# Mutating a nanobody against a GerAC-like domain

The target is a spore germination GerAC-like C-terminal domain-containing protein from Thermobacillus sp.: MSETLEIVQAHSKIMPMLQGDSVSARTDVKIKASIGELVCTTIRNMADEDRYAKKIEQHFREQIESVVSTLQKQKTDVLGIGHKLYLRHPSRWKKIKPEWPERFVRMPIEISVKVDVMNSKMMNPGPFSRIGED

The starting nanobody is: QVQLQESGGGLEQPGGSLRLSCATSGVVFILFSEGWYRQAPGKQRELVATFNVDGSPEYADFVEGRFTISRDNAKNTVYLQMNGLRPEDTAVYYCHALMLTASSSEINHYWGQGTQVTVSS

Modelled complex:
């Protein structure tokens, strides 16, 4: 039986980091979701909610990891990490920029996903609820 | 920039078949839901079929088993196989997705431009 999962909010933040000549980044994604009244899962308490949230977090983390891996293989910084480095460290960026595609390919990018799942009895879905019912 | 592009619409006879395609271009972090809506002249846009967050398909009641939604992840394309077409299926069919993209820090709704399906009476 499928669950009615409604995404209330989702936000991502990408933070580049420099340590000496080494570049890395962290991508944090926070998701707030609610489960509709037709839930047939075993979510009966806080422990069940946490276990379900961790399962969803892993699912979404895997999606992002796949996308990031593809971008790195293509040497395409669509994430804008280079631009963020320029804004925060312009002088150091000038030294890195000529080699940026190759550095982007090899840089570590950490992915963190946090999902907060709420029972619908405790909270109404936000503006991101079901499409086509305005 | 993320874009959805529909194709596969056209003119059909009652009982005929069409296969709609929707290709997604751009970088998507998370695909939360994806599906098809339709809008007939003078009517509100209505859900036809969607994949829920858990990947399970959901269909509007009027589909009555005639349509099938499917996805080719390698091509980043969602399909709507439409069989047993009826004149009342005549509408513009829109691809829709709820996504978090690489170019946006916030979740958003994405729509294609639409593809016309016409079923002669």
């Amino acid at each position: 039986m499928s669950e009615t999962l409604e995404i209330v909010q989702a936000h991502s933040k990408i933070m580049p980091m420099l340590q000496g000549d080494s570049v890395s980044a962290r991508t944090d994604v926070k998701i707030k979701a609610s489960i509709g009244e037709l839930v047939c899962t075993t979510i009966r308490n806080m422990a069940d909610e946490d276990r379900y949230a961790k399962k969803i977090e892993q699912h979404f983390r895997e999606q992002i990891e796949s996308v990031v891996s593809t971008l790195q293989k293509q040497k395409t910084d669509v994430l804008g990490i280079g631009h963020k480095l320029y804004l925060r460290h312009p002088s150091r960026w000038k030294k890195i920029k000529p080699e940026w595609p190759e550095r982007f390919v090899r840089m570590p990018i950490e992915i963190s996903v946090k999902v907060d799942v709420m029972n619908s009895k405790m909270m109404n879905p936000g503006p991101f609820s079901r499409i086509g019912e305005d | 920039q993320v874009q959805l592009q529909e194709s596969g619409g056209g003119l059909e006879q009652p009982g005929g078949s069409l296969r709609l395609s929707c290709a997604t271009s751009g970088v998507v972090f998370i695909l939360f839901s994806e599906g098809w809506y339709r809008q007939a002249p003078g009517k509100q846009r209505e859900l036809v079929a969607t994949f829920n967050v858990d990947g399970s398909p959901e269909y509007a009641d009027f589909v009555e088993g005639r349509f099938t939604i499917s996805r080719d992840n390698a091509k980043n394309t969602v399909y709507l196989q439409m069989n047993g077409l009826r004149p009342e299926d005549t509408a513009v069919y829109y691809c829709h997705a709820l996504m978090l993209t690489a170019s946006s820090s916030e979740i958003n709704h994405y729509w294609g431009q639409g593809t016309q399906v016409t079923v002669s009476s």

The target's site is largely hydrophobic, combining strand residues (Leu5, Ile7, Ala10, Val29, Ile31) with helical ones (Ile56, Phe60, Ile64, Leu71). The binder's CDR1 and CDR2 loops cover this surface, while CDR3 hydrogen-bonds along the target's Ala10–Ser12 strand. Numbering is sequential along each chain.

All structures and binding effects here are computed, not measured. Each mutant is compared with the template, the best design so far.

## Ile30Val + Asp54Leu

What follows from trimming CDR1 position 30 and removing a CDR2 charge? Predicted affinity rises, and this mutant becomes the template. Val30 keeps isoleucine's contacts with target Phe60 and Ile64. Asp54 only grazed target Ser2 and Glu3, whereas leucine lies against target Tyr52, Ile56 and His59. Replacing an acid near a glutamate with a hydrophobic group plausibly helps, though neither mutation is tested alone.

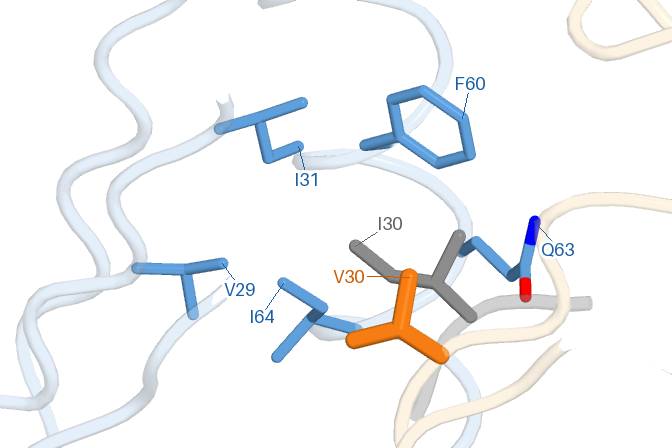
Ile30Val near target Phe60 and Ile64, with the old side chain gray, the new one orange and target residues blue. Here and below, any dashes link polar atoms that lie close in one sampled model; the description keeps to bonds found in a majority of the models.

## Phe29Tyr + His109Trp

How do larger aromatics fare in CDR1 and CDR3? Computed binding goes down sharply. The pose shifts: residue 29 leaves target Ser12, Thr27, Ile64 and Leu79 for Val67, Leu71 and Val78, while residue 109 trades target Phe128 for Val8, Gln9 and Ile131. Binder Val27 loses its hydrophobic contacts, suggesting that the added bulk unseats CDR1.

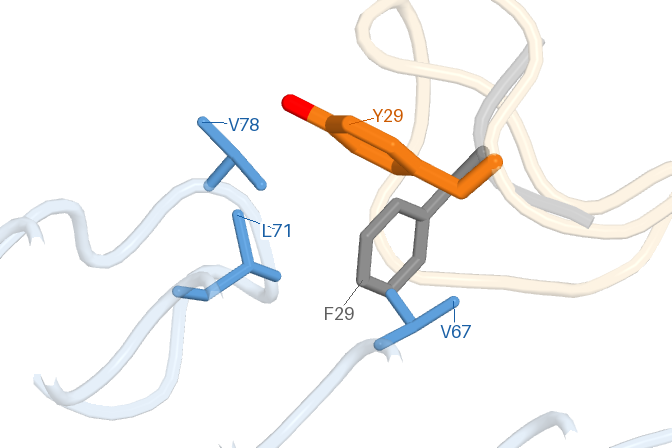
Phe29Tyr with target Val67, Leu71 and Val78, the old binder laid onto the new pose.

## Leu54Gln + His109Ile

Can position 54 turn polar while 109 turns aliphatic? Predicted affinity falls steeply, and no reliable pose emerges. Glutamine may suit leucine's helical patch poorly, or isoleucine may not replace histidine's ring against target Phe128.

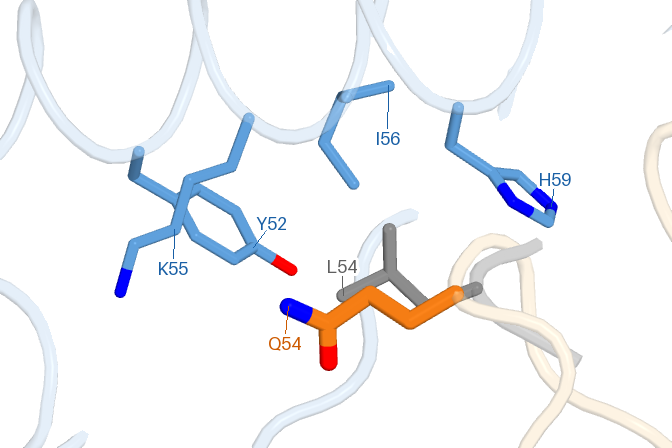
Leu54Gln beside target Tyr52, Ile56 and His59.

## Leu31Trp + Phe32Leu

What if CDR1 gains a ring at 31 and loses one at 32? The pair is computed to be unfavorable. Trp31 merely preserves the backbone hydrogen bond to target Gln63. Leu32 still touches target Ile7, Ile31 and Phe60 but no longer reaches Ala10, so it probably underfills the pocket.

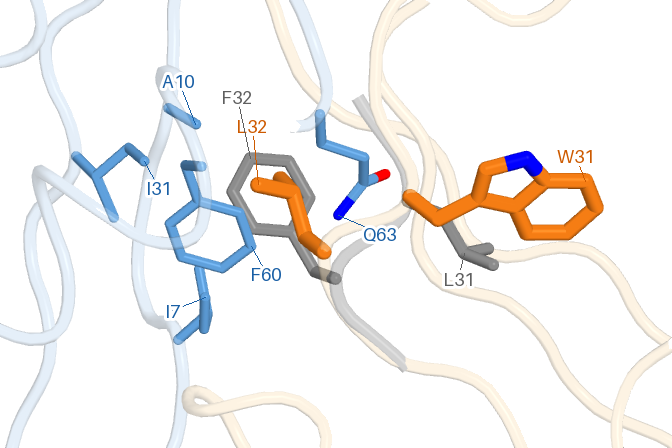
Leu31Trp + Phe32Leu with target Ile7, Ala10, Ile31, Phe60 and Gln63.

## Phe32Ile + Leu98Val

Will smaller, beta-branched residues serve at 32 and at CDR3 position 98? Predicted affinity decreases greatly, and the complex cannot be placed with confidence. Both original side chains touch target Ile7, so shrinking them together may leave it poorly covered.

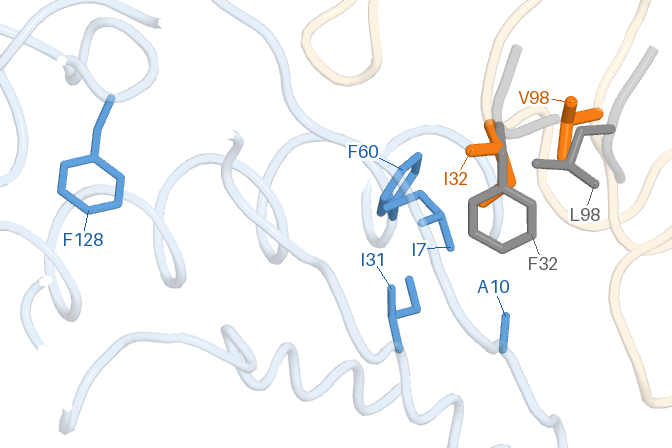
Phe32Ile + Leu98Val around target Ile7, Ala10, Ile31 and Phe60.

## Phe32Leu + Thr50Arg

What happens when Leu32 comes with a CDR2 arginine? Computed binding goes down. Thr50 had no steady partner, while arginine forms a salt bridge with target Glu6 and a hydrogen bond to the target's Leu5 backbone. Yet Leu32 again misses target Ala10, and binder Ile107 loses target Ile7. The polar gains apparently do not repay the lost packing.

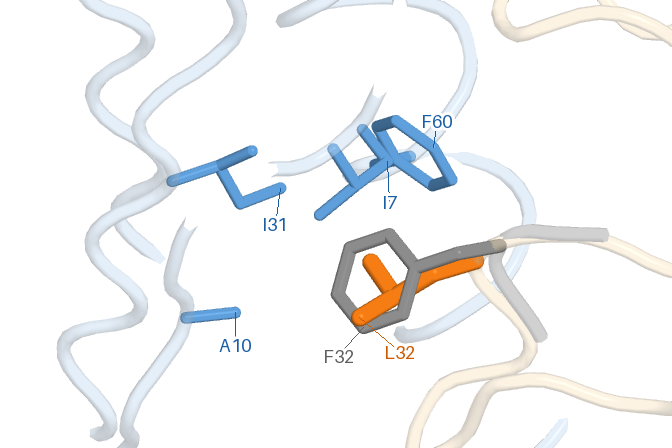
Phe32Leu among target Ile7, Ala10, Ile31 and Phe60.

## Phe29Val + Ala102Gly

What about shrinking side chains in both CDR1 and CDR3? The result is computed to be strongly unfavorable. Val29 retains only target Ile64, and Gly102 merely brushes target Val78, where alanine made firm contact. Glycine may also loosen CDR3.

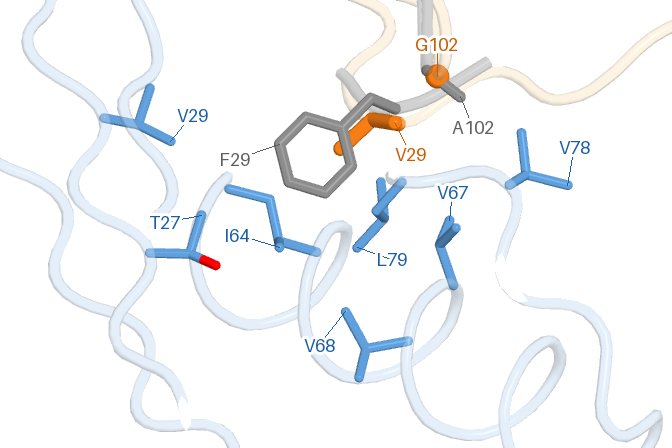
Phe29Val + Ala102Gly near target Ile64, Val78 and Leu79.

## Phe32Leu + Leu54Gly

How does Leu32 fare with glycine at 54? Predicted affinity drops far, leaving no trustworthy pose. Both earlier Leu32 mutants kept a pose, which suggests that stripping the side chain facing target Tyr52, Ile56 and His59 compounds the loss.

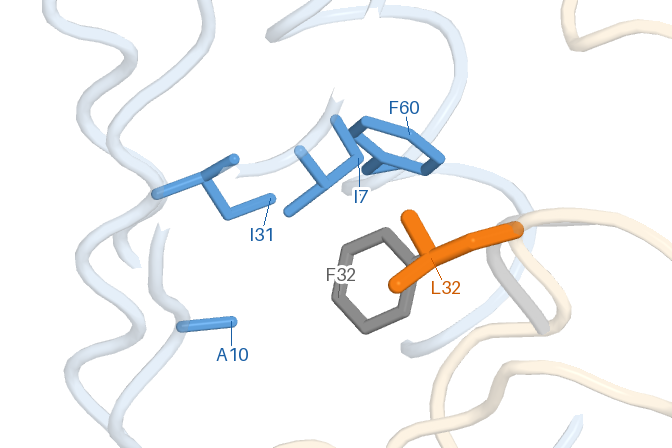
Phe32Leu with target Ile7, Ala10, Ile31 and Phe60.

## Phe29Leu + Ser56Lys

What do leucine at 29 and lysine in CDR2 bring? Predicted affinity increases, making this the template. Leu29 keeps only target Ile64, and residue 56 has no steady partner before or after. Binder Ile107 gains target Gln9, but the contacts do not really explain the result: Val29 touched the same residue in a mutant that fared far worse.

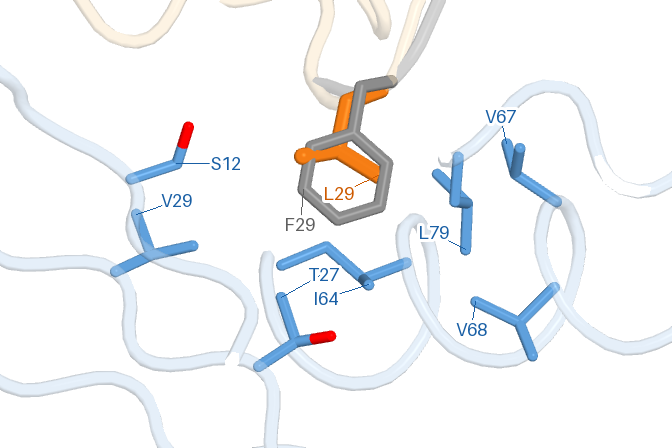
Phe29Leu near target Ser12, Thr27, Ile64 and Leu79.

## Val53His + Ser105Asn

Does histidine in CDR2, with asparagine in CDR3, change anything? Computed binding holds about level, and the template stays. His53 gives up valine's contacts with target Ile7 and Phe60 but reaches target Ile56 and hydrogen-bonds to target Tyr52. Asn105 keeps the backbone pairing with target Ser12 but loses the bond to target His11. Gains and losses may cancel.

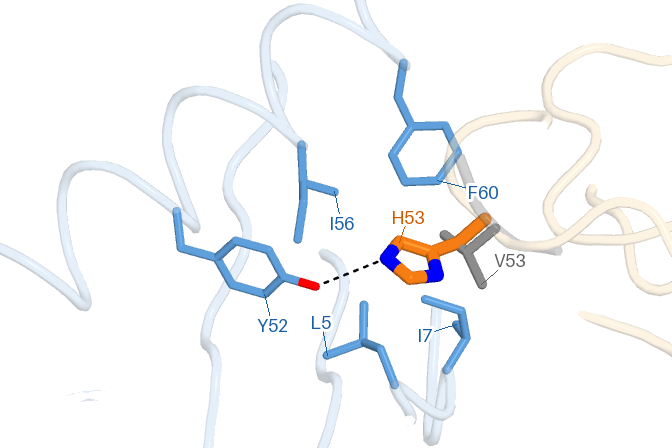
Val53His among target Leu5, Ile7, Tyr52, Ile56 and Phe60.

## Leu98Trp + Leu100Gln

Can CDR3 exchange these leucines for a large ring and an amide? Predicted affinity falls a long way. Trp98 presses more closely on target Ile7, and Gln100 swaps contact with target Ala10 for a hydrogen bond to target Ser12. However, binder Ser105 and Ile107 lose their backbone pairing with the target strand, which is the likely cost.

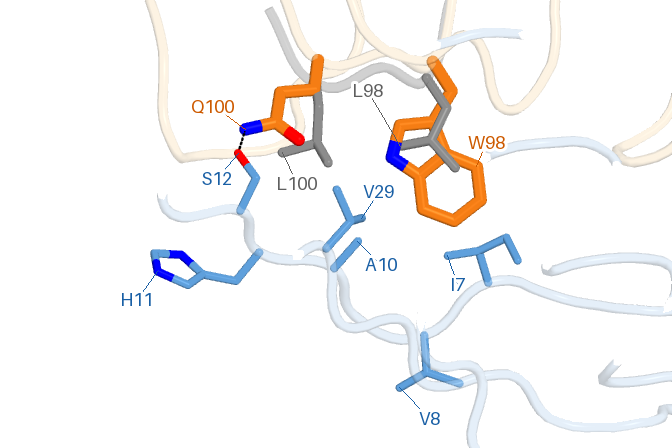
Leu98Trp + Leu100Gln along target Ile7, Ala10 and Ser12.

## Phe32Tyr + Glu58Leu

What if residue 32 gains a hydroxyl and CDR2 loses an acid? The combination is computed to be highly unfavorable, with no dependable pose. Glu58 only skimmed target Glu3, so suspicion falls on Tyr32, whose hydroxyl would enter a tight, nonpolar pocket.

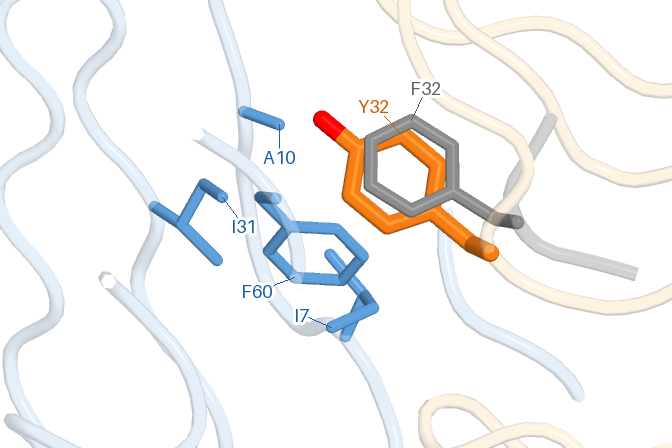
Phe32Tyr with target Ile7, Ala10, Ile31 and Phe60.

## Leu31Ile + Leu54Gly

What does Gly54 do alongside isoleucine at 31? Computed binding goes down. Ile31 preserves the backbone bond to target Gln63. In this template Leu54 only lightly touches target Glu3, Ile56 and His59, and glycine has no steady contact. Even light coverage may count, or either mutation may alter its loop's shape.

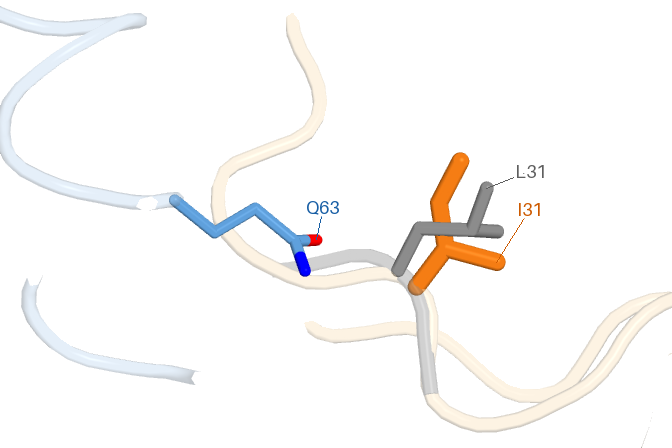
Leu31Ile beside target Gln63.

## Val30Ile + Val53Pro

What comes of restoring Ile30 and placing proline in CDR2? Predicted affinity rises, and the template takes both mutations. Residue 30 still meets target Phe60 and Ile64. Pro53 loses target Phe60 but keeps target Leu5, Ile7 and the backbone bond to His59. Binder Leu54 gains target Leu5 and binder Leu100 gains target Ser12, while binder Leu29 leaves target Ile64. Proline may steady the loop, though its share is not isolated.

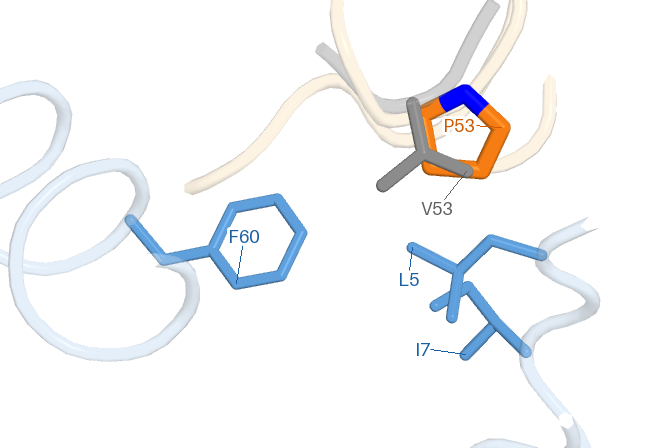
Val53Pro near target Leu5, Ile7 and Phe60.

## Leu100Arg + Ser105His

How are arginine and histidine received in CDR3? Predicted affinity decreases sharply. Arg100 hydrogen-bonds to target Ser12 but abandons leucine's contact with target Val29. His105 loses serine's bonds to target His11 and Ser12, only grazing target Lys84 and Glu133. The pose shifts and binder Ile107 unpairs from target Ala10, again implicating the strand pairing.

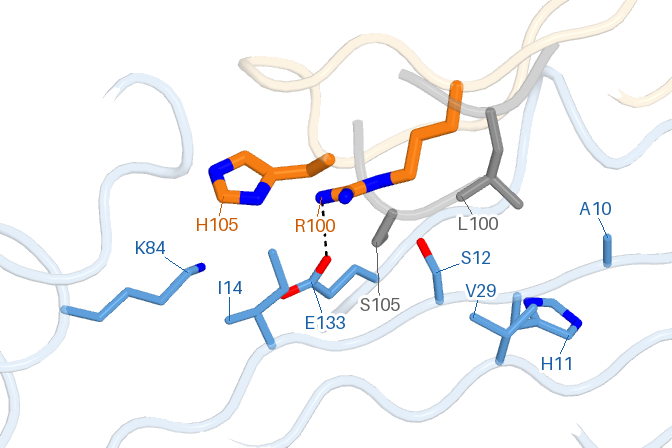
Leu100Arg + Ser105His with target Ala10, His11, Ser12, Val29, Lys84 and Glu133.

## Ile30Trp + Ser104Leu

Is there room for more bulk at 30 and at CDR3 position 104? Computed binding goes down steeply, and no credible pose is found. Ser104 had only fleeting contact with target Ser12. Tryptophan probably overfills the space beside target Phe60 and Ile64, where valine and isoleucine both fit.

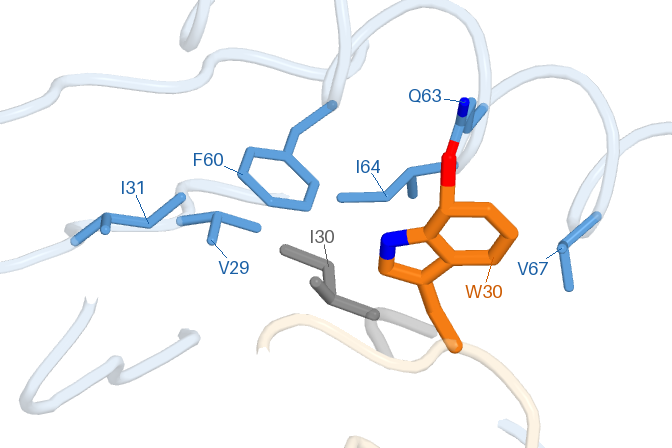
Ile30Trp near target Phe60, Ile64 and Val67.

## What this target wants

The best design carries Phe29Leu + Val53Pro + Asp54Leu + Ser56Lys. Its modelled interface is confident, and its predicted affinity is far above the start's.

Its sequence is: QVQLQESGGGLEQPGGSLRLSCATSGVVLILFSEGWYRQAPGKQRELVATFNPLGKPEYADFVEGRFTISRDNAKNTVYLQMNGLRPEDTAVYYCHALMLTASSSEINHYWGQGTQVTVSS

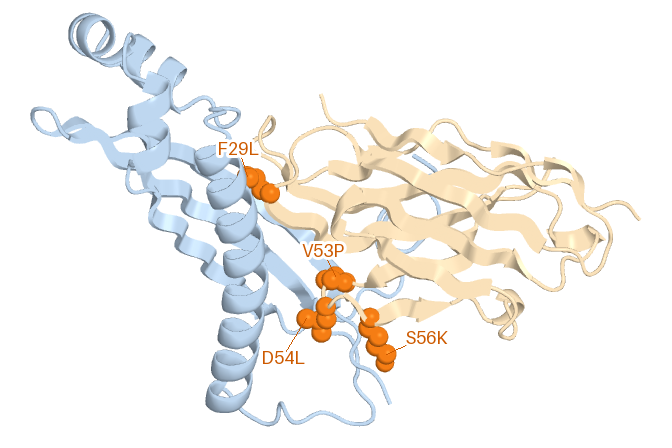
The final complex, target pale blue and binder pale orange, with side chains that differ from the start as orange spheres.

In CDR1, the predictions favor phenylalanine at 32, amid target Ile7, Ala10, Ile31 and Phe60; every mutant replacing it fares worse. They favor valine or isoleucine at 30 and, for unclear reasons, leucine at 29. Binder Val27 covers target Leu71 and Val78, while position 31 contributes through its backbone.

In CDR2, they favor compact, nonpolar Pro53 and Leu54 near target Leu5. In CDR3, they favor hydrophobic Leu100 against target Val29, with Ser105 and Ile107 paired to the target strand. Binder Glu106 meets target His11, and binder His109 meets target Phe128.

Since mutations come in pairs, individual blame is uncertain. Still, the predictions argue against tryptophan at 30, glycine or glutamine at 54, and new polar contacts gained at the expense of hydrophobic packing or strand pairing.